Mutations in a minibinder designed against a bacterial SRPBCC domain-containing protein

The target is a bacterial SRPBCC domain-containing protein, possibly a single domain of it.

Target sequence: MTNETETPKRSTFTFERTYTASLDEVWELWTTKDGIESWWGPEGFSVKVHEVAARPEGLVRYDMIATAPEQIAFMKRAGMPLSSPAQWTFTELTPQRRLAYRHAVDFIPGVTPYTVSTVVEFHPQGKDVRMTVTSDAMHSEEWTQRASAGMQSQLGKLTKRFQR

Starting binder, 80 residues: RRRRRRRLLAIAFRPRGPSRTYYFLFVYYDGDYTYFVVRSYDSKTRTLTRNVIKVADDDDDDDADDVLKAIESLVDYQAI

Here is the predicted structure of the unmutated complex.
């Protein structure tokens, strides 16, 4: 008789935001070139999207670009490029209700590459949409805080866009 | 006279994609100055670089905070 050992559940972190917007508007922020370019990237950065395939296993491919003057100045003083490629892959899309995607963590020396999954859900509330974003924790508390801070920073761009 | 250098940040990463460059960022504070040290190694050309940004701690505009914010945004985007 074989006993199966359950793999420990991976911890997650969640953001919740409510916008006065249509479901179409909020859905397109994640699923179109113009939508993603309008908000993706933490403070100091913007993105240029090269590909968006809004289907399971579809690719979102983009460059993350330093655009704020202070960010550009640091990158130059540090001898770092202003632009770097990035991507994520859709895993699930249920139009205007839910999407999920994964991205690779393969950029940390000494850490075996792995993936982080993110789920986004949309709940209509009258003229508003309640959006939740739930991501896997990374391999350490420190990197999980960095991922959380990055998502929080770019979500702040959406808050400004929909609320005055 | 006691001088304590504290490490405030140590991080290593390779930008996503086909990049062969590794970056190592260290931030140190010695009570008077904050030092931002960025080292890189390009394994294709075997090129090593080192860049140091030294900021005095007594400036009301606090240039060190601005540099730290830039580093934090840079590191945060790697994770998303």
């Amino acid at each position: 008789m074989t006993n199966e050992t359950e793999t420990p559940k991976r911890s997650t972190f969640t953001f919740e935001r409510t916008y006065t917007a249509s479901l179409d508007e909020v859905w397109e922020l994640w699923t179109t070139k113009d939508g993603i370019e309008s908000w993706w990237g933490p403070e100091g950065f913007s993105v240029k999207v090269h590909e968006v395939a809004a289907r399971p296993e579809g690719l979102v491919r983009y460059d993350m670009i330093a655009t704020a003057p202070e960010q550009i100045a640091f990158m130059k003083r540090a001898g770092m490029p202003l632009s770097s490629p990035a991507q994520w892959t859709f895993t699930e899309l249920t139009p205007q209700r839910r999407l999920a995607y994964r991205h690779a963590v393969d950029f940390i020396p000494g850490v075996t590459p792995y993936t982080v999954s993110t789920v986004v859900e949309f709940h209509p509330q009258g003229k508003d949409v309640r959006m939740t974003v739930t991501s896997d924790a990374m391999h350490s508390e420190e990197w999980t805080q960095r991922a959380s801070a990055g998502m929080q920073s770019q979500l702040g761009k959406l808050t400004k866009r929909f609320q005055r | 006279r006691r001088r304590r250098r504290r490490r405030l940040l140590a991080i290593a990463f390779r930008p996503r994609g086909p990049s062969r460059t590794y970056y190592f960022l260290f931030v140190y504070y010695d009570g008077d100055y904050t030092y931002f040290v960025v080292r890189s190694y390009d394994s294709k050309t075997r090129t090593l670089t080192r860049n140091v940004i030294k900021v005095a701690d007594d400036d009301d505009d606090d240039d060190a905070d601005d540099v730290l914010k830039a580093i934090e945004s840079l590191v945060d985007y790697q994770a998303i």

The site includes a target helix bearing Phe74, Arg77 and Ala78, another bearing Trp143, Arg146 and Gly150, and loops bearing Pro42, Met80 and Phe107. The binder meets it with strands, loops and a C-terminal helix. All structures and changes in binding described here are computed, not measured. Each variant is made from, and compared with, the best design so far, initially the starting binder.

(1) I11A+R14T+V38T alters binder Ile11, which rests on target Trp143 and Arg146; Arg14, which hydrogen-bonds to the backbone of target Asp106 and Phe107; and Val38, which touches target Ala78. The computed outcome is strongly negative for binding. Ala11 and Thr14 keep no steady contact, Thr38 only grazes Ala78, and the binder shifts. Smaller or more polar side chains probably loosen several anchors together, so no single mutation can be blamed.

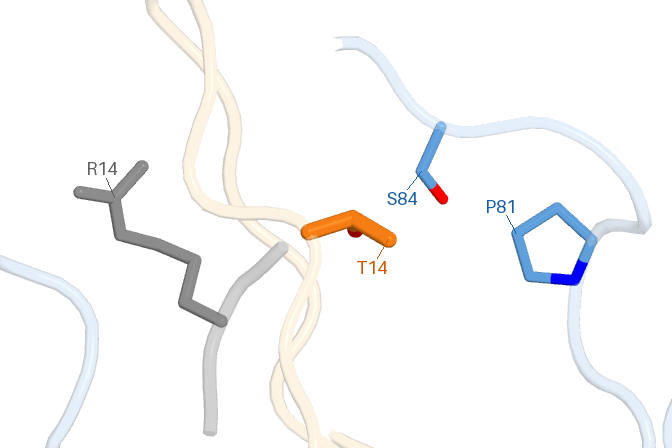
R14T near target Pro81 and Ser84, with the old binder overlaid on the new pose; in close-ups, old side chains are gray, new ones orange and target residues blue. The close-ups each come from a single predicted structure, whose polar contacts are dashed; the discussion ignores those that don't recur across predictions.

(2) I11V+A70V+D76P shortens binder Ile11 and changes two helix residues: Ala70, against target Gln71 and Phe74, and Asp76, against target Arg146, Ala149 and Gly150. The variant is predicted to bind much less strongly. Val11 merely brushes Arg146, Val70 reaches target Glu70 but loses the backbone hydrogen bond to Gln71, and Pro76 retains only Ala149. Proline and valine both suit helices poorly, which may contribute.

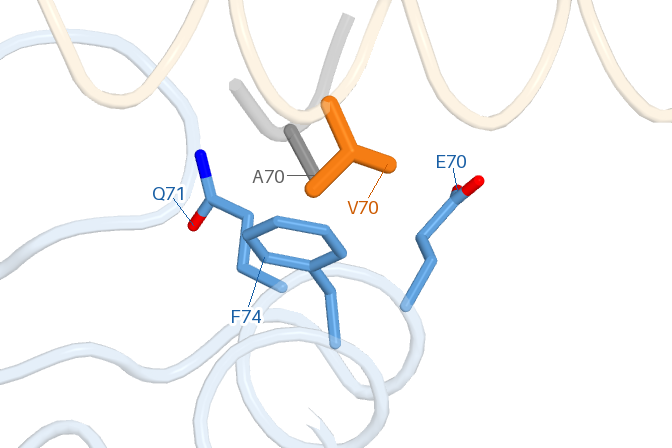
A70V with target Glu70, Gln71 and Phe74.

(3) I53R+V67L+I80V changes binder Ile53, lying on target Phe74 and Arg77; Val67, also on Phe74; and Ile80, on target Gly150. Predicted binding drops sharply. Leu67 keeps Phe74 and Val80 adds target Pro42 and Gln154, but Arg53 leaves Phe74 and touches only Arg77. Trading a hydrophobic contact for neighbouring positive charges is a plausible cause, although I53R is not tested alone.

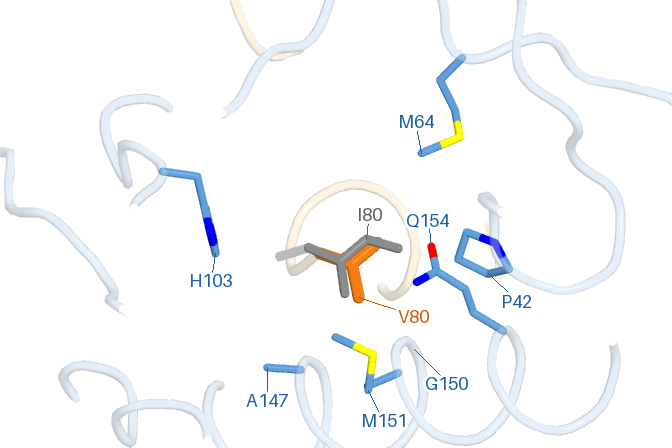
I80V with target residues including Pro42, Gly150 and Gln154.

(4) N51H replaces a binder strand residue that touches target Ala78 and hydrogen-bonds to its backbone. The modelled complex is likely no tighter or looser. His51 preserves the hydrogen bond and extends to target Arg77 and Gly79. Histidine can evidently stand in as a donor, while the extra contacts seem to add little.

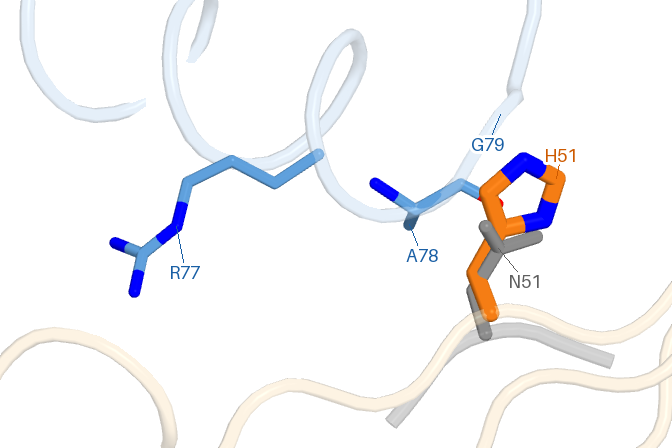
N51H with target Arg77, Ala78 and Gly79.

(5) D76E lengthens the binder helix residue facing target Arg146, Ala149 and Gly150. The computed result is positive for binding, and the mutation is carried forward. Glu76 keeps Ala149 and Gly150 and touches target Pro42 instead of Arg146. Its extra methylene may fit this surface better, and glutamate favors a helix more than aspartate does.

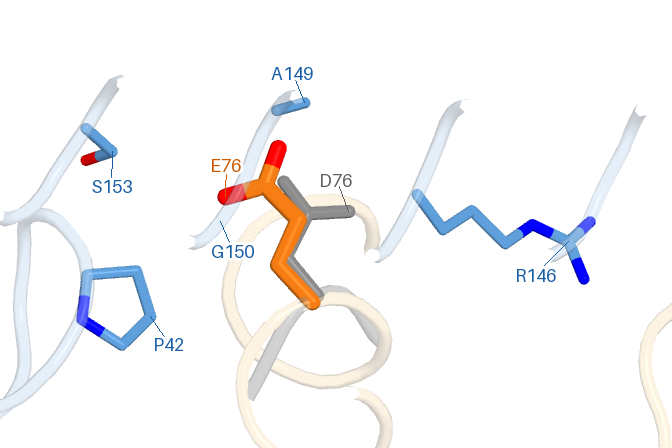
D76E with target Pro42, Arg146, Ala149, Gly150 and Ser153.

(6) I53Y puts an aromatic ring where binder Ile53 meets target Phe74 and Arg77. This variant appears, in the prediction, to bind far less strongly than the best design so far. Tyr53 touches the same residues, but elsewhere binder Ala12 loses target Pro109 and Arg14 loses its hydrogen bond to target Asp106, while Phe13 finds new partners. The larger ring probably disturbs how the binder's sheet sits.

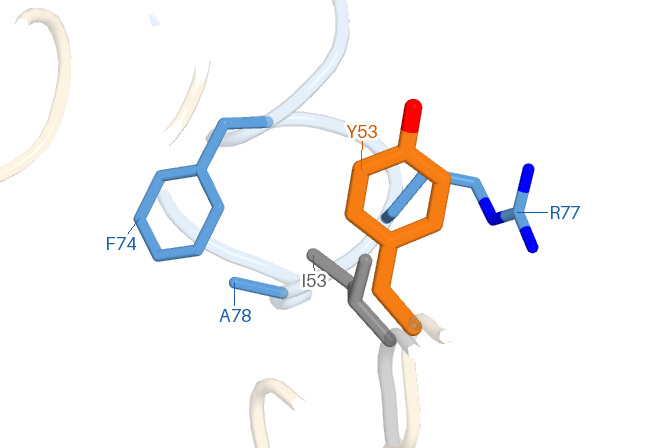
I53Y with target Phe74, Arg77 and Ala78.

(7) I53L+E76D+Q78L changes binder Ile53, on target Phe74 and Arg77; Glu76, on target Pro42, Ala149 and Gly150; and Gln78, on target Phe107. Binding is expected to fall. All these contacts survive, and Leu53 adds target Ala78, but binder Arg14 loses its links to target Asp106, which pairs with binder Arg16 instead. Undoing D76E probably accounts for some of the decline. Because Asp76 also reaches Pro42 here, that contact alone cannot explain glutamate's advantage.

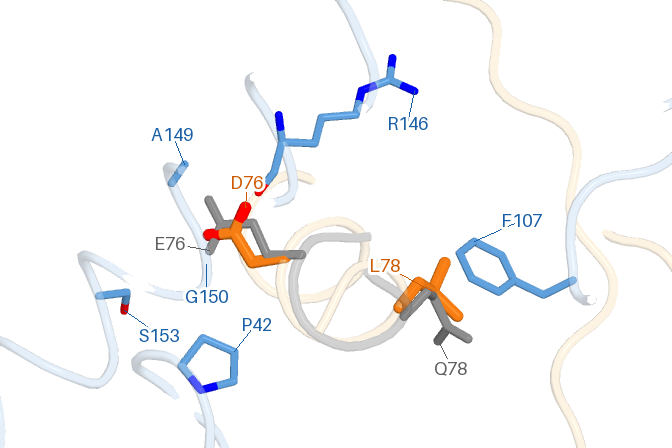
E76D and Q78L with target residues including Pro42, Phe107 and Gly150.

(8) S73N alters a binder helix residue that touches target Phe45 and hydrogen-bonds to the backbone of target Glu43. The predicted complex is about as tight as before. Asn73 keeps both interactions and adds a hydrogen bond to target Gln71. That bond may only replace one otherwise made with water.

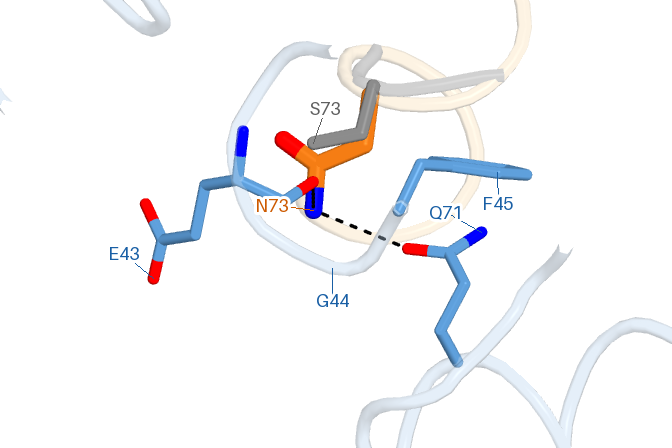
S73N with target Glu43, Gly44, Phe45 and Gln71.

(9) D66R reverses the charge of binder Asp66, which sits near the likewise negative target Glu70. The computed outcome is flat. Arg66 forms a salt bridge with Glu70, turning a like-charge pair into a complementary one. The pair is presumably at the rim of the interface, where water weakens both repulsion and attraction.

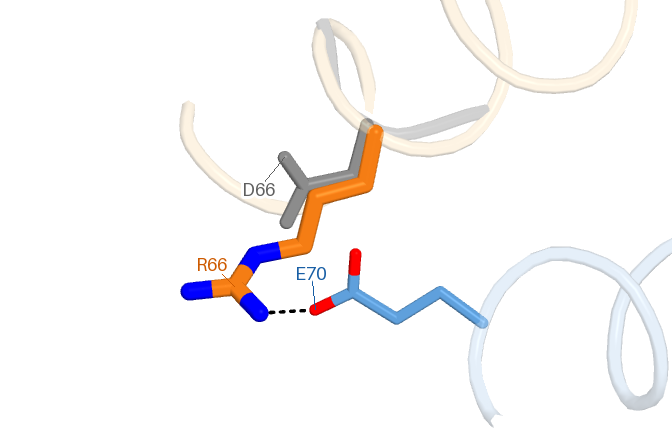
D66R with target Glu70.

(10) Y23M removes the binder strand's aromatic ring that lies against target Met80. The variant is predicted to bind less strongly. Met23 still touches Met80, but binder Arg14 loses its salt bridge to target Asp106, and Arg16 its hydrogen bond to the backbone of target Gln87. The ring may suit methionine's sulfur and help position the nearby binder loop.

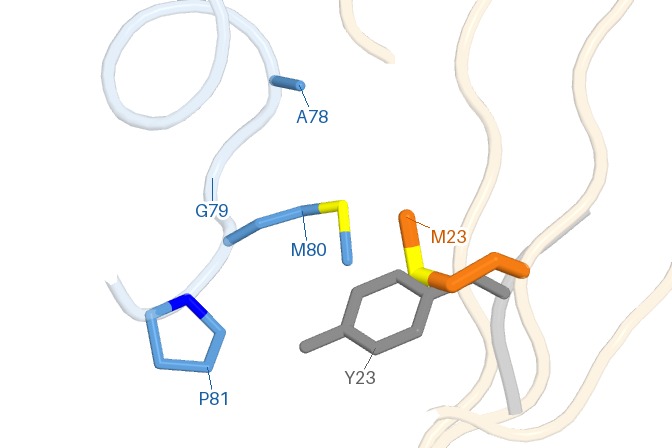
Y23M with target Ala78, Gly79, Met80 and Pro81.

(11) V38Y enlarges the binder strand residue resting on target Ala78. Modelled binding drops steeply. Tyr38 retains Ala78 and reaches target Phe74, while binder Arg16 loses its hydrogen bond to target Gln87. The space against this target helix is probably too tight for a ring, despite the added contact.

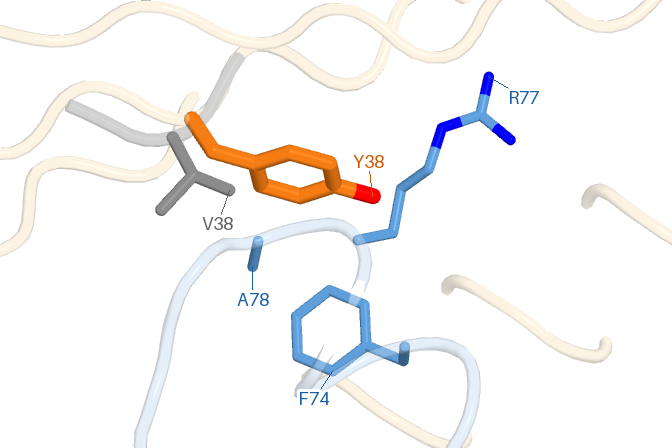
V38Y with target Phe74, Arg77 and Ala78.

(12) L25V+V75L+E76Y changes binder Leu25, which grazes target Phe74; Val75, on target Trp143 and Arg146; and Glu76, on target Pro42, Ala149 and Gly150. The modelled complex is likely no different in strength. Val25 skims target Met80, Leu75 keeps only Arg146, and Tyr76 adds Arg146 to glutamate's contacts. Position 76 apparently can do without a negative charge, though opposing effects could be cancelling.

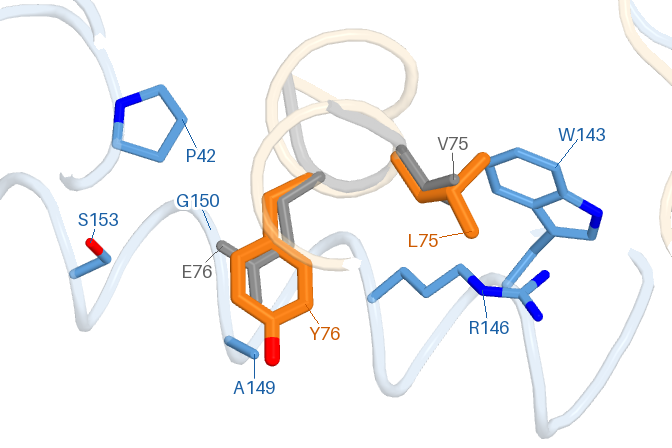
E76Y and V75L with target residues including Pro42, Trp143 and Arg146.

(13) A12I+P15Y+E76Q replaces binder Ala12, on target Pro109; Pro15, which just reaches target Ser84; and Glu76, on target Pro42, Ala149 and Gly150. The computed effect on binding is neutral. Ile12 and Gln76 keep their predecessors' partners, while Tyr15 spreads over target Met80, Pro81 and Ser84 and hydrogen-bonds to the Pro81 backbone. The contacts do not explain why this broader coverage brings no gain.

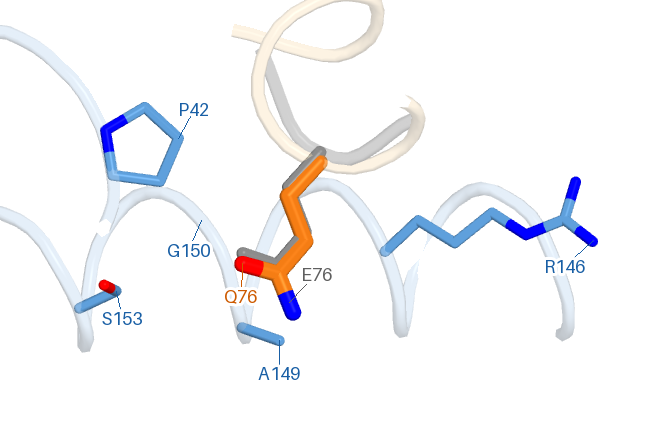
E76Q with target Pro42, Arg146, Ala149, Gly150 and Ser153.

(14) Y23L places a branched aliphatic side chain where binder Tyr23 meets target Met80. The prediction is that this variant binds less strongly. Leu23 maintains the contact, but binder Arg16 lets go of target Gln87 and Phe107. Together with Y23M, this suggests that hydrophobicity alone is insufficient and that tyrosine's shape helps seat the loop.

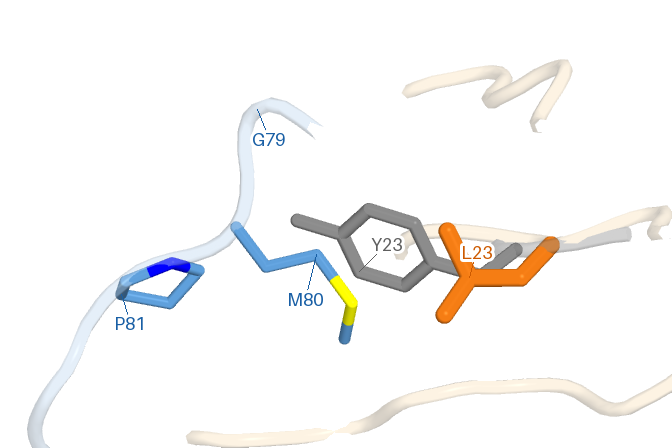
Y23L with target Gly79, Met80 and Pro81.

(15) R16F+V38I+N51D changes binder Arg16, which touches target Phe107 and hydrogen-bonds to target Gln87; Val38, on target Ala78; and Asn51, hydrogen-bonded to the Ala78 backbone. Predicted binding falls markedly. Phe16 touches only target Pro85, Ile38 stays on Ala78, and Asp51 scarcely reaches it. Binder Arg14 also loses its hydrogen bonds. Neither phenylalanine nor charged aspartate can donate a side-chain hydrogen bond, a likely but unisolated cause.

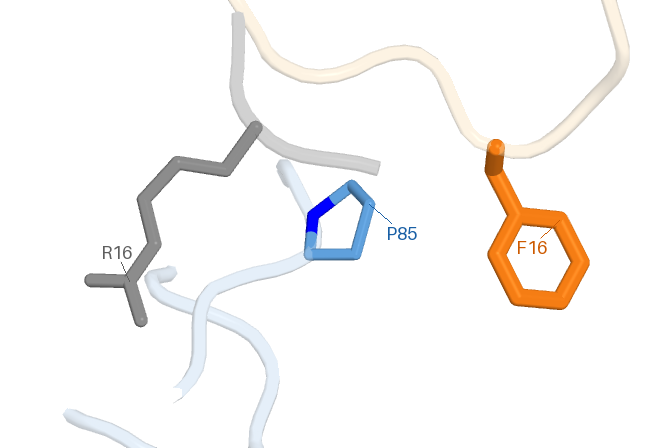
R16F with target Pro85, the old binder overlaid on the new pose.

(16) S73R+E76Y+Y77M alters the binder helix at Ser73, beside target Glu43 and Phe45; Glu76, on target Pro42, Ala149 and Gly150; and Tyr77, on target Pro42, Met64 and Ser84. The complex is expected to be about equally tight. Arg73 gives up the Glu43 hydrogen bond but forms a salt bridge with target Glu70, Tyr76 adds target Arg146, and Met77 covers Pro42, Phe45 and Met64. Methionine plausibly substitutes for the ring in this hydrophobic patch.

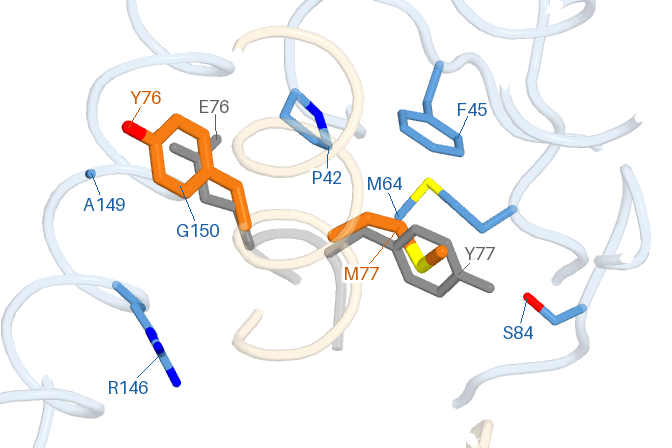
E76Y and Y77M with target residues including Pro42, Phe45, Met64 and Arg146.

(17) P15M+V75L+Q78L changes binder Pro15, in slight contact with target Ser84; Val75, on target Trp143 and Arg146; and Gln78, on target Phe107. The computed outcome is positive for binding, and all three mutations are carried forward. Met15 lies against target Pro81 and Ser84, Leu75 keeps Arg146, and Leu78 spans Phe107 and Trp143. Better hydrophobic coverage is a reasonable explanation, but credit cannot be divided: V75L and Q78L each also appear in combinations with no predicted gain.

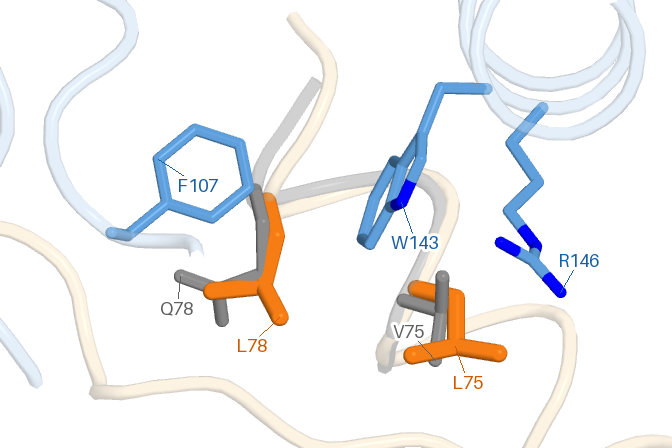
Q78L and V75L with target Phe107, Trp143 and Arg146.

(18) R14K+N51H+Y77M replaces binder Arg14, hydrogen-bonded to target Asp106 and Phe107; Asn51, hydrogen-bonded to target Ala78; and Tyr77, on target Pro42, Phe45 and Met64. The variant is predicted to bind about as strongly as the best design so far. Lys14 loses Asp106 but keeps the backbone pairing with Phe107, His51 touches target Arg77, Ala78 and Gly79 without the hydrogen bond, and Met77 keeps tyrosine's partners. New contacts elsewhere, including binder Leu75 with target Trp143, may offset the losses.

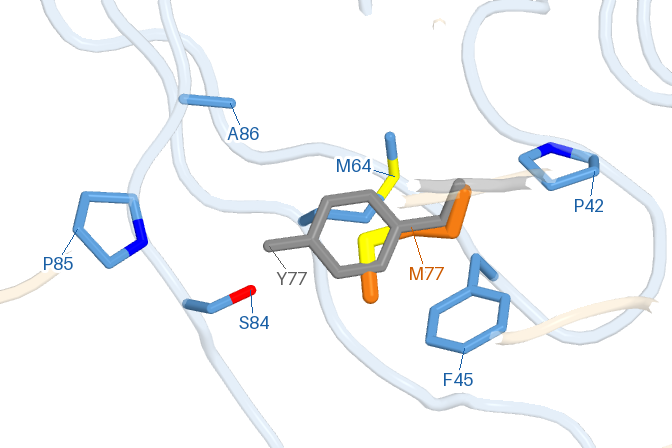
Y77M with target residues including Pro42, Phe45 and Met64.

The best design overall is variant 17, which carries P15M+D76E+V75L+Q78L relative to the starting binder. Its interface is modelled with confidence, and it is predicted to bind more strongly than the start.

Final sequence: RRRRRRRLLAIAFRMRGPSRTYYFLFVYYDGDYTYFVVRSYDSKTRTLTRNVIKVADDDDDDDADDVLKAIESLLEYLAI

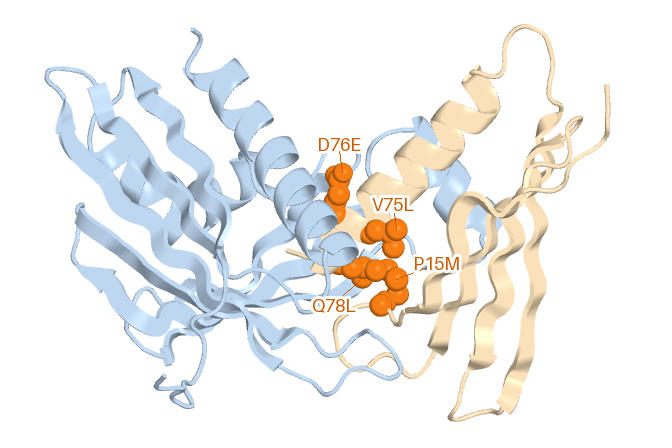
The final complex, with the target pale blue, the binder pale orange and side chains that differ from the start as orange spheres.

The predictions favor a binder whose helix presents hydrophobic side chains to the target: Leu74 to Phe45, Met75 and Met80; tyrosine or methionine at 77 to Pro42, Phe45 and Met64; and Leu78 to Phe107 and Trp143. Leu78 is supported only in combination with binder Leu75 and Met15. Binder position 76 does better with glutamate than aspartate, and accepts glutamine or tyrosine in combinations.

On the binder's sheet, the predictions favor compact, β-branched Val38 and Ile53 against the target helix bearing Phe74 and Ala78, aromatic Tyr23 against target Met80, and probably Ile11 against target Trp143. They also favor a long basic residue at binder position 14, paired with the backbone of target Phe107, and probably Arg16 beside it, with asparagine or histidine at 51.

The clearest changes to avoid are tyrosine at binder position 38 or 53, and methionine or leucine at 23. Proline at 76, arginine at 53 and aspartate at 51 are suspect, though seen only in combinations. Extra polar contacts from binder positions 66 and 73 bring no predicted benefit.